Engineer: The target is an ACT domain protein from Bacillota, possibly just one domain of it.

Target sequence: MFIKQISIFLENTRGSLRALTELLGRNGVDLLAVSIADTQSFGILRCVVRGPEVGRAVQLLKEAGHSTRVNDVLCVAVEDRPAGLADVLAILDDNDIFIDYTYSFVRGRDKQALIILKLSDPSRALELFEKSGVGVLSQSEVDAL

Starting minibinder: MKVTVDLWKQKGDRLFLSVESERGLEHLVEARFISGNRFEISIRENGRDYYFNAILKDGKVYAKER

Folding the sequences together gives this model.
Amino acid sequence: MFIKQISIFLENTRGSLRALTELLGRNGVDLLAVSIADTQSFGILRCVVRGPEVGRAVQLLKEAGHSTRVNDVLCVAVEDRPAGLADVLAILDDNDIFIDYTYSFVRGRDKQALIILKLSDPSRALELFEKSGVGVLSQSEVDAL
Amino acid sequence: MKVTVDLWKQKGDRLFLSVESERGLEHLVEARFISGNRFEISIRENGRDYYFNAILKDGKVYAKER
Repeated sequence: MFIKQISIFLENTRGSLRALTELLGRNGVDLLAVSIADTQSFGILRCVVRGPEVGRAVQLLKEAGHSTRVNDVLCVAVEDRPAGLADVLAILDDNDIFIDYTYSFVRGRDKQALIILKLSDPSRALELFEKSGVGVLSQSEVDAL
Repeated sequence: MKVTVDLWKQKGDRLFLSVESERGLEHLVEARFISGNRFEISIRENGRDYYFNAILKDGKVYAKER
């Protein structure tokens, strides 16, 4: 099961990130996770919001002139211990699944860190995680955080 | 190789693109129009280069492997 991520083109100007986060915050859209991919020429802000807020967030961003996309990512629960993440990554590496990028939620839940994964072959990755007993959060579970 | 380009921005004659491969990997690409609405995309994935002829038409990017 996948969750929704919003990707937004971010201008390489001072205050662009602040302006985006203020826009969403003023309109009651809680940012559950954020990450920035940056090149020499442009950046992409990646964020997760609650499922019911995705459409409104995208509309707000588009009305403000931002190019946006919604895409699917995996949210996995990782035991909050030294090798917790490494155990999850070993499953991917052992099965030749590449990590495009990863980032964490702002807050976890009891004894678990929540990690976003964008992977090659995402449907196969989901199957492997389910078979291996790795907790994969649904959109409704993310929404309840 | 097939790709999807659903996130892009035009600044003058330049295009900044998020190109997603059929394996689900994202490539961040800068391109320029070469003629009218036509441009080229190149990506490197799993040690191989792939090249695409692309057009921007009616607000959408269409790309086909060369």

Analyst: Nothing here is measured; every structure and every effect on binding is a model's prediction.

Engineer: Evaluate D6Q with R23Y against the starting binder.

Analyst: The variant probably matches it, so the start stays. Q6 only grazes the target's R69, which D6 lay against. Y23, in a loop, gives up arginine's salt bridge and backbone hydrogen bond to the target's D121. Meanwhile the binder's W8 gains contact with the target's S7 and F9 as its neighbor L7 loses ground, which may offset those losses.

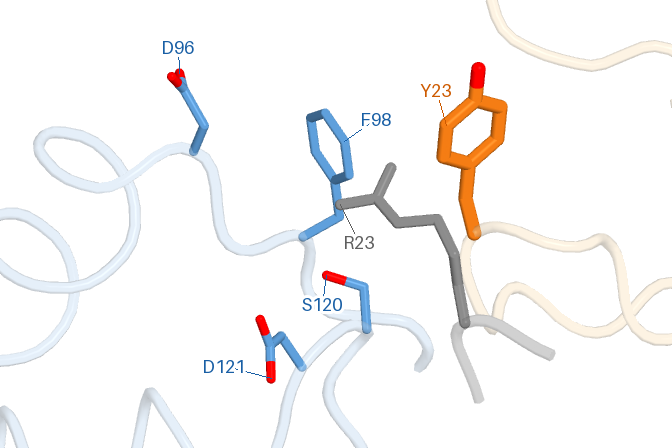
R23Y near the target's D96, F98, S120 and D121, with the old side chain gray, the new one orange and target residues blue. These views use one predicted model apiece and draw its polar contacts as dashes; some don't hold up in repeat predictions, and the text doesn't count them.

Engineer: Do L7M, F16N, R23W and L28H together bring stronger binding than the start?

Analyst: No, predicted binding weakens, and no reliable pose emerges. The binder's L7, F16 and L28 covered a greasy patch formed by the target's F9, F42 and I44. Polar asparagine and histidine may suit it poorly, but the blame can't be assigned to one mutation.

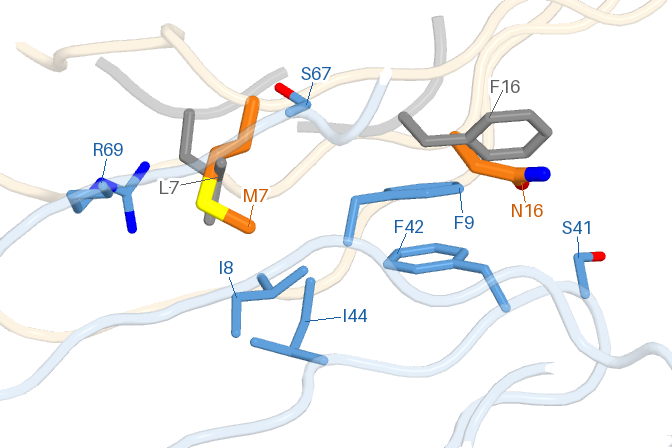
L7M and F16N near the target's F9, F42, I44 and R69.

Engineer: Give me a call on D6W: keep, cut, or indifferent?

Analyst: Keep; predicted binding improves, making this the best design so far. In the binder's first strand, W6 rests against the target's R69 as aspartate did, but offers a broad ring of the kind arginine stacks well on. The binder's W8 also settles onto the target's S7, F9 and I44, while L7 withdraws from S7, S67 and T68. The gain may come partly from that rearrangement.

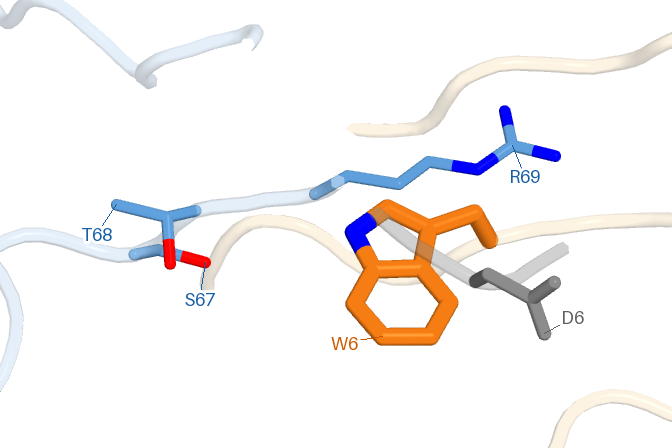
D6W beside the target's S67, T68 and R69.

Engineer: How does K11R with E20D compare with the best design so far?

Analyst: It probably outperforms it, and both mutations carry forward. R11 keeps lysine's salt bridge to the target's E11, though the binder's K9 loses its own. In the second strand, the shorter D20 pairs with the target's R69, where E20 was reaching K118. Both charges are preserved, so better geometry may be the reason, but neither mutation is isolated.

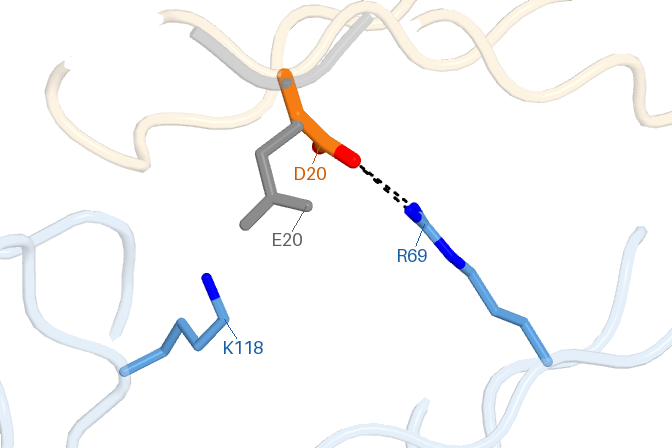
E20D with the target's R69 and K118.

Engineer: Does the combination S18T, G24A, L28Q and V29T strengthen binding?

Analyst: Yes, stronger binding is predicted, and this becomes the best design so far. In the third strand, A24 keeps its backbone hydrogen bond to the target's K118 and adds a methyl group against P122. Q28 still lies on the target's T39, F42 and I44 but loses A37, while T18 and T29 make only glancing contact. The binder's R23 regains its bonds to the target's D121 and reaches the backbone of D96. A better-seated loop could explain the gain, though the credit belongs to the set.

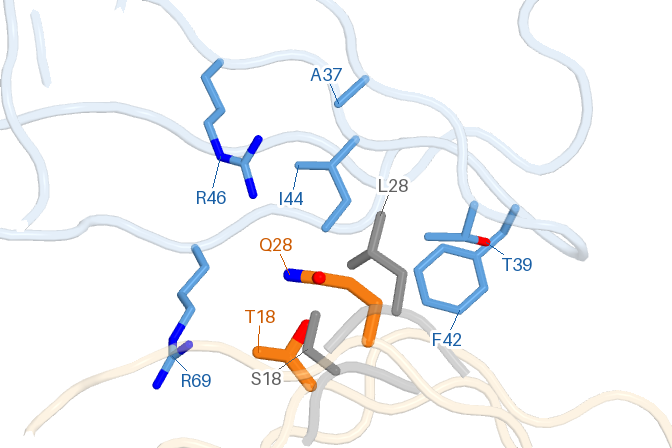
L28Q and S18T near the target's T39, F42, I44 and R69.

Engineer: Keep or cut W6Y, F16Y, L25H and E26K?

Analyst: Cut; predicted binding is far worse, with no dependable pose. The binder's E26 formed salt bridges with the target's R46 and K118 and a hydrogen bond with Y101. Lysine would bring positive charge between positive partners, a plausible cause. The other mutations also disturb packing, on the target's R69, F9 and F98.

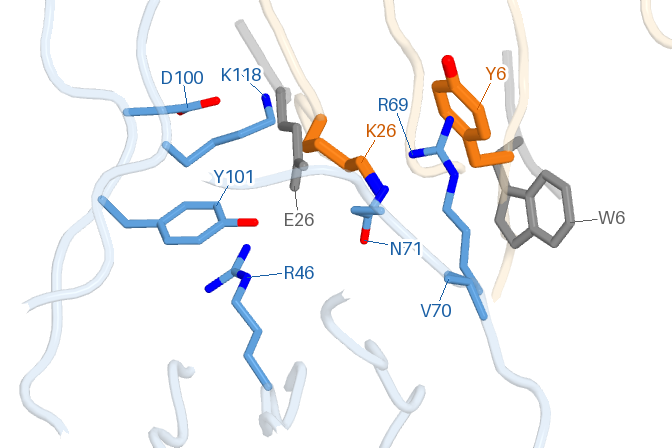
E26K and W6Y laid onto the earlier design's pose, near the target's R46, R69, Y101 and K118.

Engineer: Evaluate F39V with R66Q.

Analyst: The variant probably matches the best design so far, which stays. Binder position 39 is in the fourth strand and 66 is at the chain's end. Neither holds a lasting contact with the target before or after, which fits the flat result.

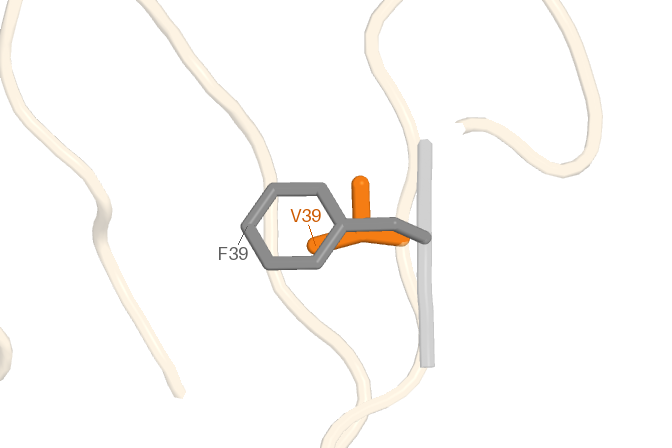
F39V, with no target residue close enough to be drawn.

Engineer: Does D20T with T29V give stronger binding?

Analyst: No, binding is expected to weaken. Neutral T20 loses the salt bridge to the target's R69, while position 29 just brushes F42 either way. The binder's E26 also loses its hold on the target's R46 and Y101. The missing charge pairs are the likelier cause, although the mutations came together.

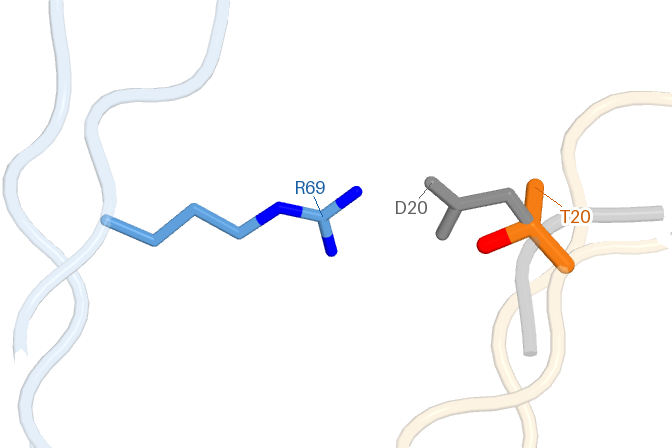
D20T beside the target's R69.

Engineer: Your call on R11L, F16P, L17Y and E30D?

Analyst: Cut; modelled binding falls sharply, and the placement is uncertain. Leucine cannot replace R11's salt bridge to the target's E11, and the shorter D30 might miss the hydrogen bond to S41. Proline removes the ring that lay on the target's F9 and F42, and lacks the backbone NH that strands use for pairing. Any of these could contribute.

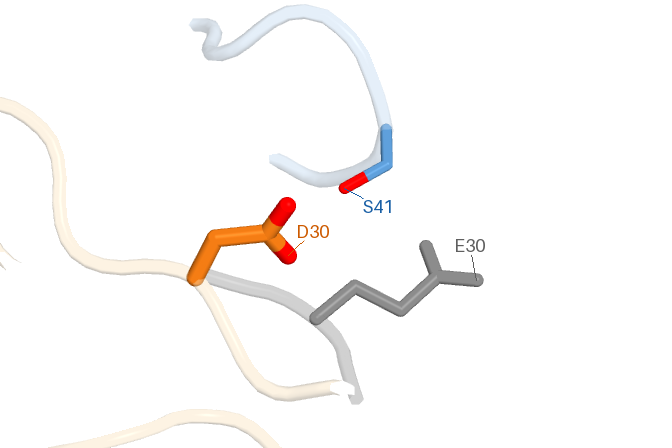
E30D laid onto the earlier design's pose, beside the target's S41.

Engineer: How does W6Y with F16Q compare?

Analyst: It probably underperforms the best design so far by a wide margin, with no trustworthy pose. Y6 offers the target's R69 a smaller ring, and Q16 puts a polar amide where phenylalanine met F9 and F42. Losing that aromatic packing is a reasonable suspect, but tyrosine isn't cleared.

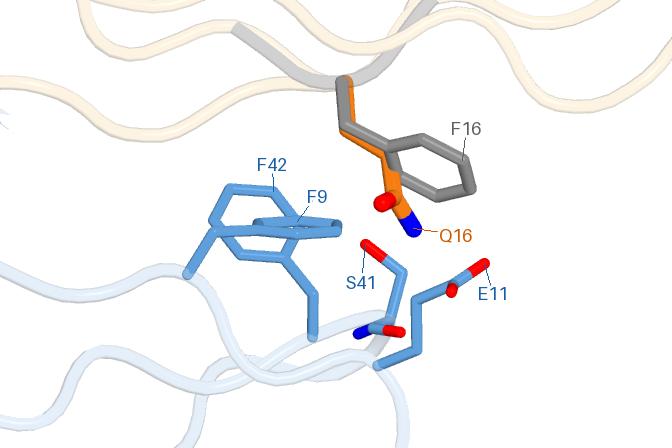
F16Q laid onto the earlier design's pose, near the target's F9, S41 and F42.

Engineer: Does W8F alone strengthen binding?

Analyst: No, predicted binding is far weaker, and the binder finds no convincing placement. W8 spans the target's S7, F9, F42, I44, S67, T68 and R69, with a backbone hydrogen bond to S67. Phenylalanine is aromatic too, but presumably too small to cover that surface. With just one mutation, the loss traces to this position.

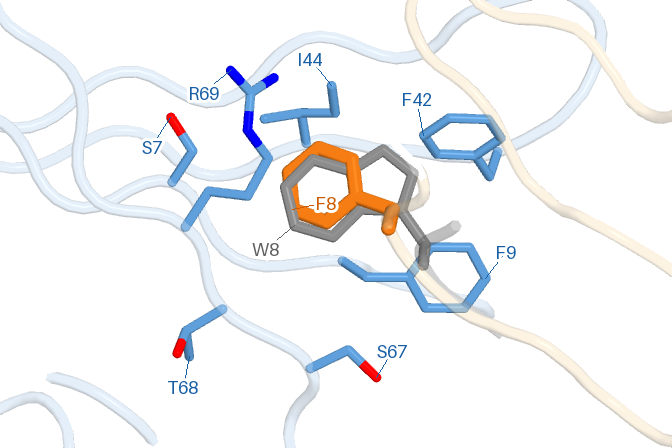
W8F among the target's S7, F9, F42, I44 and S67 to R69.

Engineer: Keep or cut L25R with Q28Y?

Analyst: Cut; computed binding is much worse. R25 gains a salt bridge to the target's D100 but leaves S120, and Y28 gains a hydrogen bond to R46 but leaves T39. Nearby, the binder's R23 loses the target's F98 and its salt bridge to D121, and the binder's E26 loses its bridge to R46. The larger side chains seem to make new bonds at their neighbors' expense.

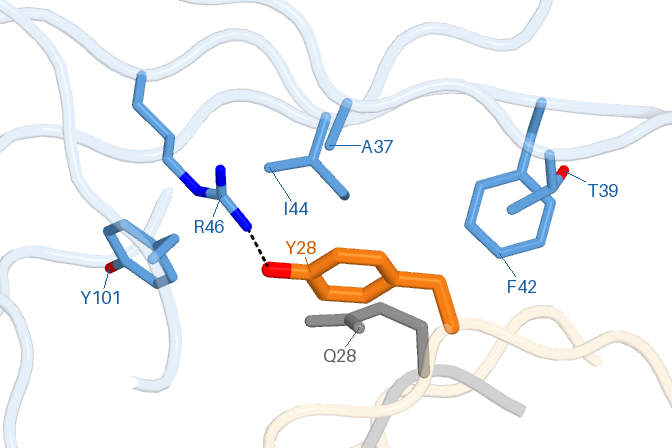
Q28Y near the target's T39, F42, I44 and R46.

Engineer: Evaluate R11F with L17M.

Analyst: The variant probably underperforms the best design so far. F11 leans on the target's E11 but cannot pair with its charge, and M17 skims F42 just as leucine did. The binder's K9 takes over the salt bridge to E11, apparently without making up the loss.

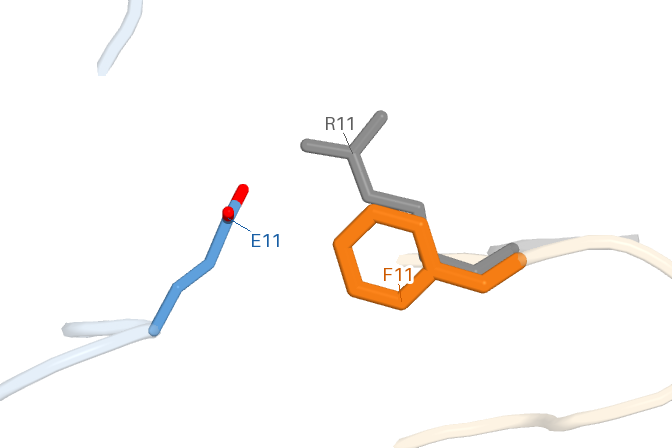
R11F beside the target's E11.

Engineer: Does W8F with R11D bring stronger binding?

Analyst: No, the prediction is far weaker binding. Here there is a pose to read: F8 keeps the target's F9 and F42 and the backbone bond to S67, but no longer packs against S7, I44 or S67 to R69. That supports the idea that the ring is too small. D11 loses the target's E11, which the binder's K9 picks up, and the binder's E26 loses its bridge to K118. Since W8F alone fares very poorly, aspartate's share is unclear.

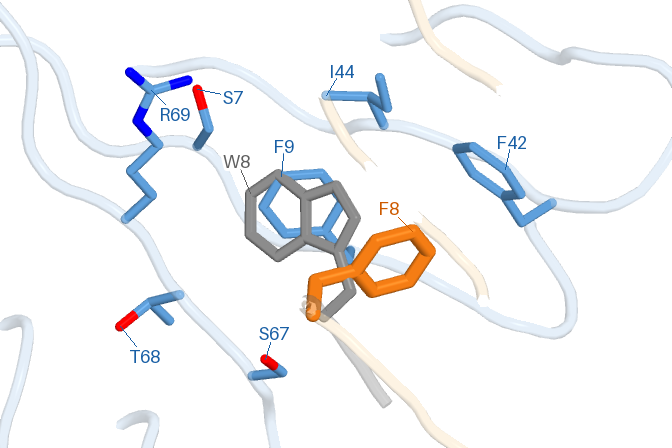
W8F with the target's F9, F42, I44 and S67 to R69.

Engineer: Give me a call on W8G.

Analyst: Cut; predicted binding drops steeply, with no settled pose. Glycine could in principle keep the backbone bond to the target's S67, but it has no side chain to cover F9, F42 and I44. Its flexibility may also loosen the binder's first strand.

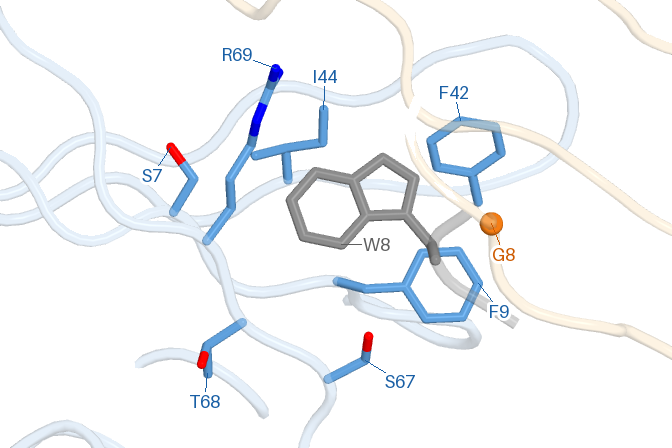
W8G laid onto the earlier design's pose, near the target's F9, F42, I44 and S67.

Engineer: How do K9R, R11K, F16I and E26V fare together?

Analyst: They probably fall far below the best design so far, and no pose is credible. The first two mutations conserve charge near the target's F9 and E11. I16, however, removes the ring against F9 and F42, and V26 cannot form salt bridges with the target's R46 and K118. Those two look more costly, though that is an inference.

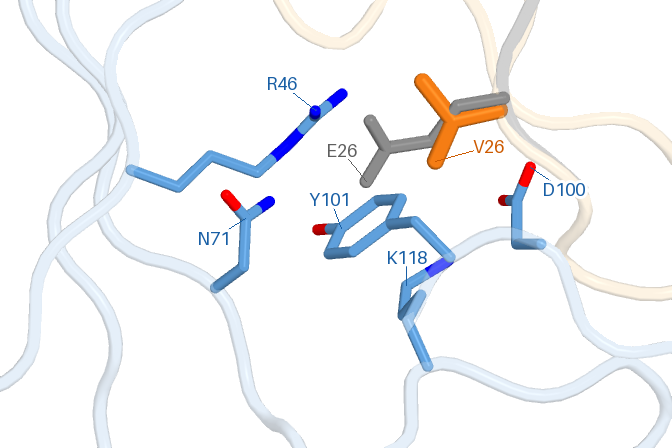
E26V laid onto the earlier design's pose, near the target's R46, D100, Y101 and K118.

Engineer: Do R11H, T18E, A24E and Q28L strengthen binding?

Analyst: No, binding is expected to be far weaker, and the pose is unresolved. Mostly neutral histidine is a poor partner for the target's E11. E24 may crowd the spot where alanine met the target's P122, and E18 brings charge near I44. Leucine occupied position 28 in earlier designs that docked, so it is the least obvious suspect.

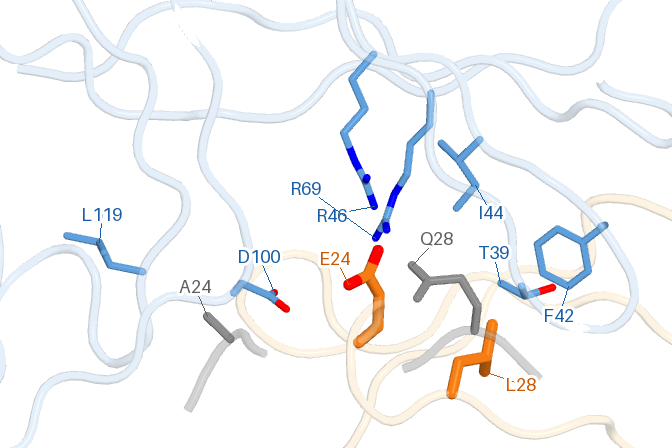
A24E and Q28L laid onto the earlier design's pose, near the target's F42, I44, D100 and L119.

Engineer: Keep or cut R11E, L17F, D20W and L25M?

Analyst: Cut; modelled binding is much worse, with no clear placement. Glutamate at binder position 11 would face like charge on the target's E11, and W20 gives up the salt bridge to R69. F17 and M25 stay hydrophobic but change shape near the target's F42 and F98. The lost charge pairs may matter most.

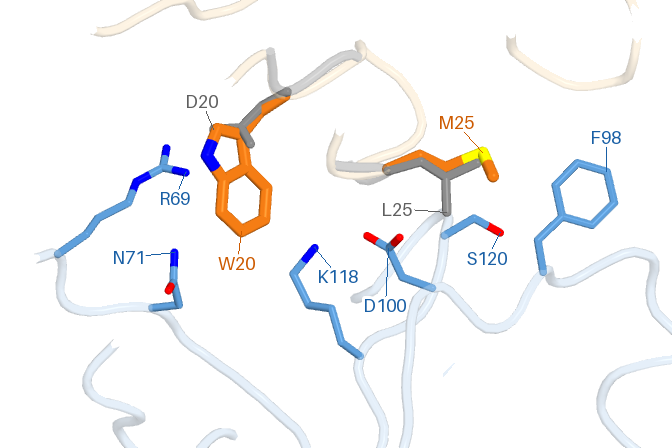
L25M and D20W laid onto the earlier design's pose, near the target's R69, F98, D100 and S120.

Engineer: Evaluate W6E with W8Y.

Analyst: The variant probably underperforms the best design so far by a large margin, and has no reliable pose. E6 could pair with the target's R69, but gives up the ring that rested there. Y8 is smaller than tryptophan and brings a hydroxyl to a largely greasy patch. This fits the other replacements at position 8, though the two effects can't be separated.

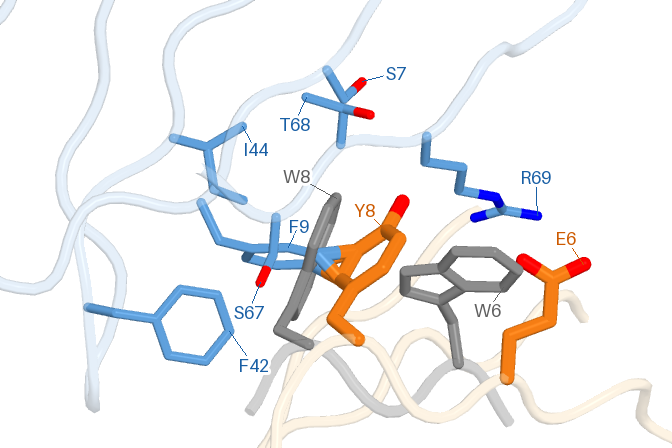
W8Y and W6E near the target's F9, F42, I44 and R69.

Engineer: Which design is best overall, and what does this target want?

Analyst: The best carries D6W, K11R, S18T, E20D, G24A, L28Q and V29T. It is predicted to bind far better than the start, with a confidently modelled interface.

Final sequence: MKVTVWLWKQRGDRLFLTVDSERALEHQTEARFISGNRFEISIRENGRDYYFNAILKDGKVYAKER

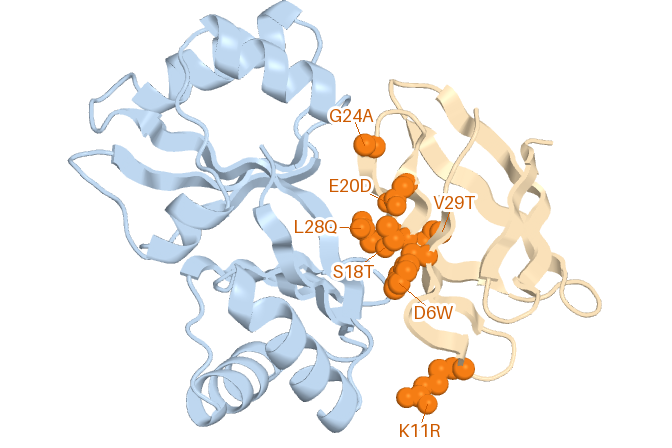
The whole final complex, with the target pale blue, the binder pale orange and the side chains that differ from the start as orange spheres.

Analyst: The predictions favor large aromatic side chains on and beside the target's F9, F42 and I44 patch. Tryptophan at binder position 8 has the clearest support, since every smaller replacement fares far worse. Tryptophan at 6, against the target's R69, also helps on its own. Phenylalanine at 16 looks worth keeping, though it is only ever changed alongside other residues.

Around that patch, the predictions favor complementary charges: binder R11 for the target's E11, D20 for R69, and E26 for R46 and K118. The binder's A24, L25 and Q28 supply modest-sized packing against the target's P122, F98 and F42, respectively. The binder's R23 bonds to the target's D121, though one variant replaces it at no net predicted cost. Most of these preferences rest on grouped mutations.

The changes to avoid, by these predictions, are shrinking position 8, removing or reversing the charges at 11, 20 and 26, and enlarging 25 and 28 together, where new bonds appear to displace existing ones.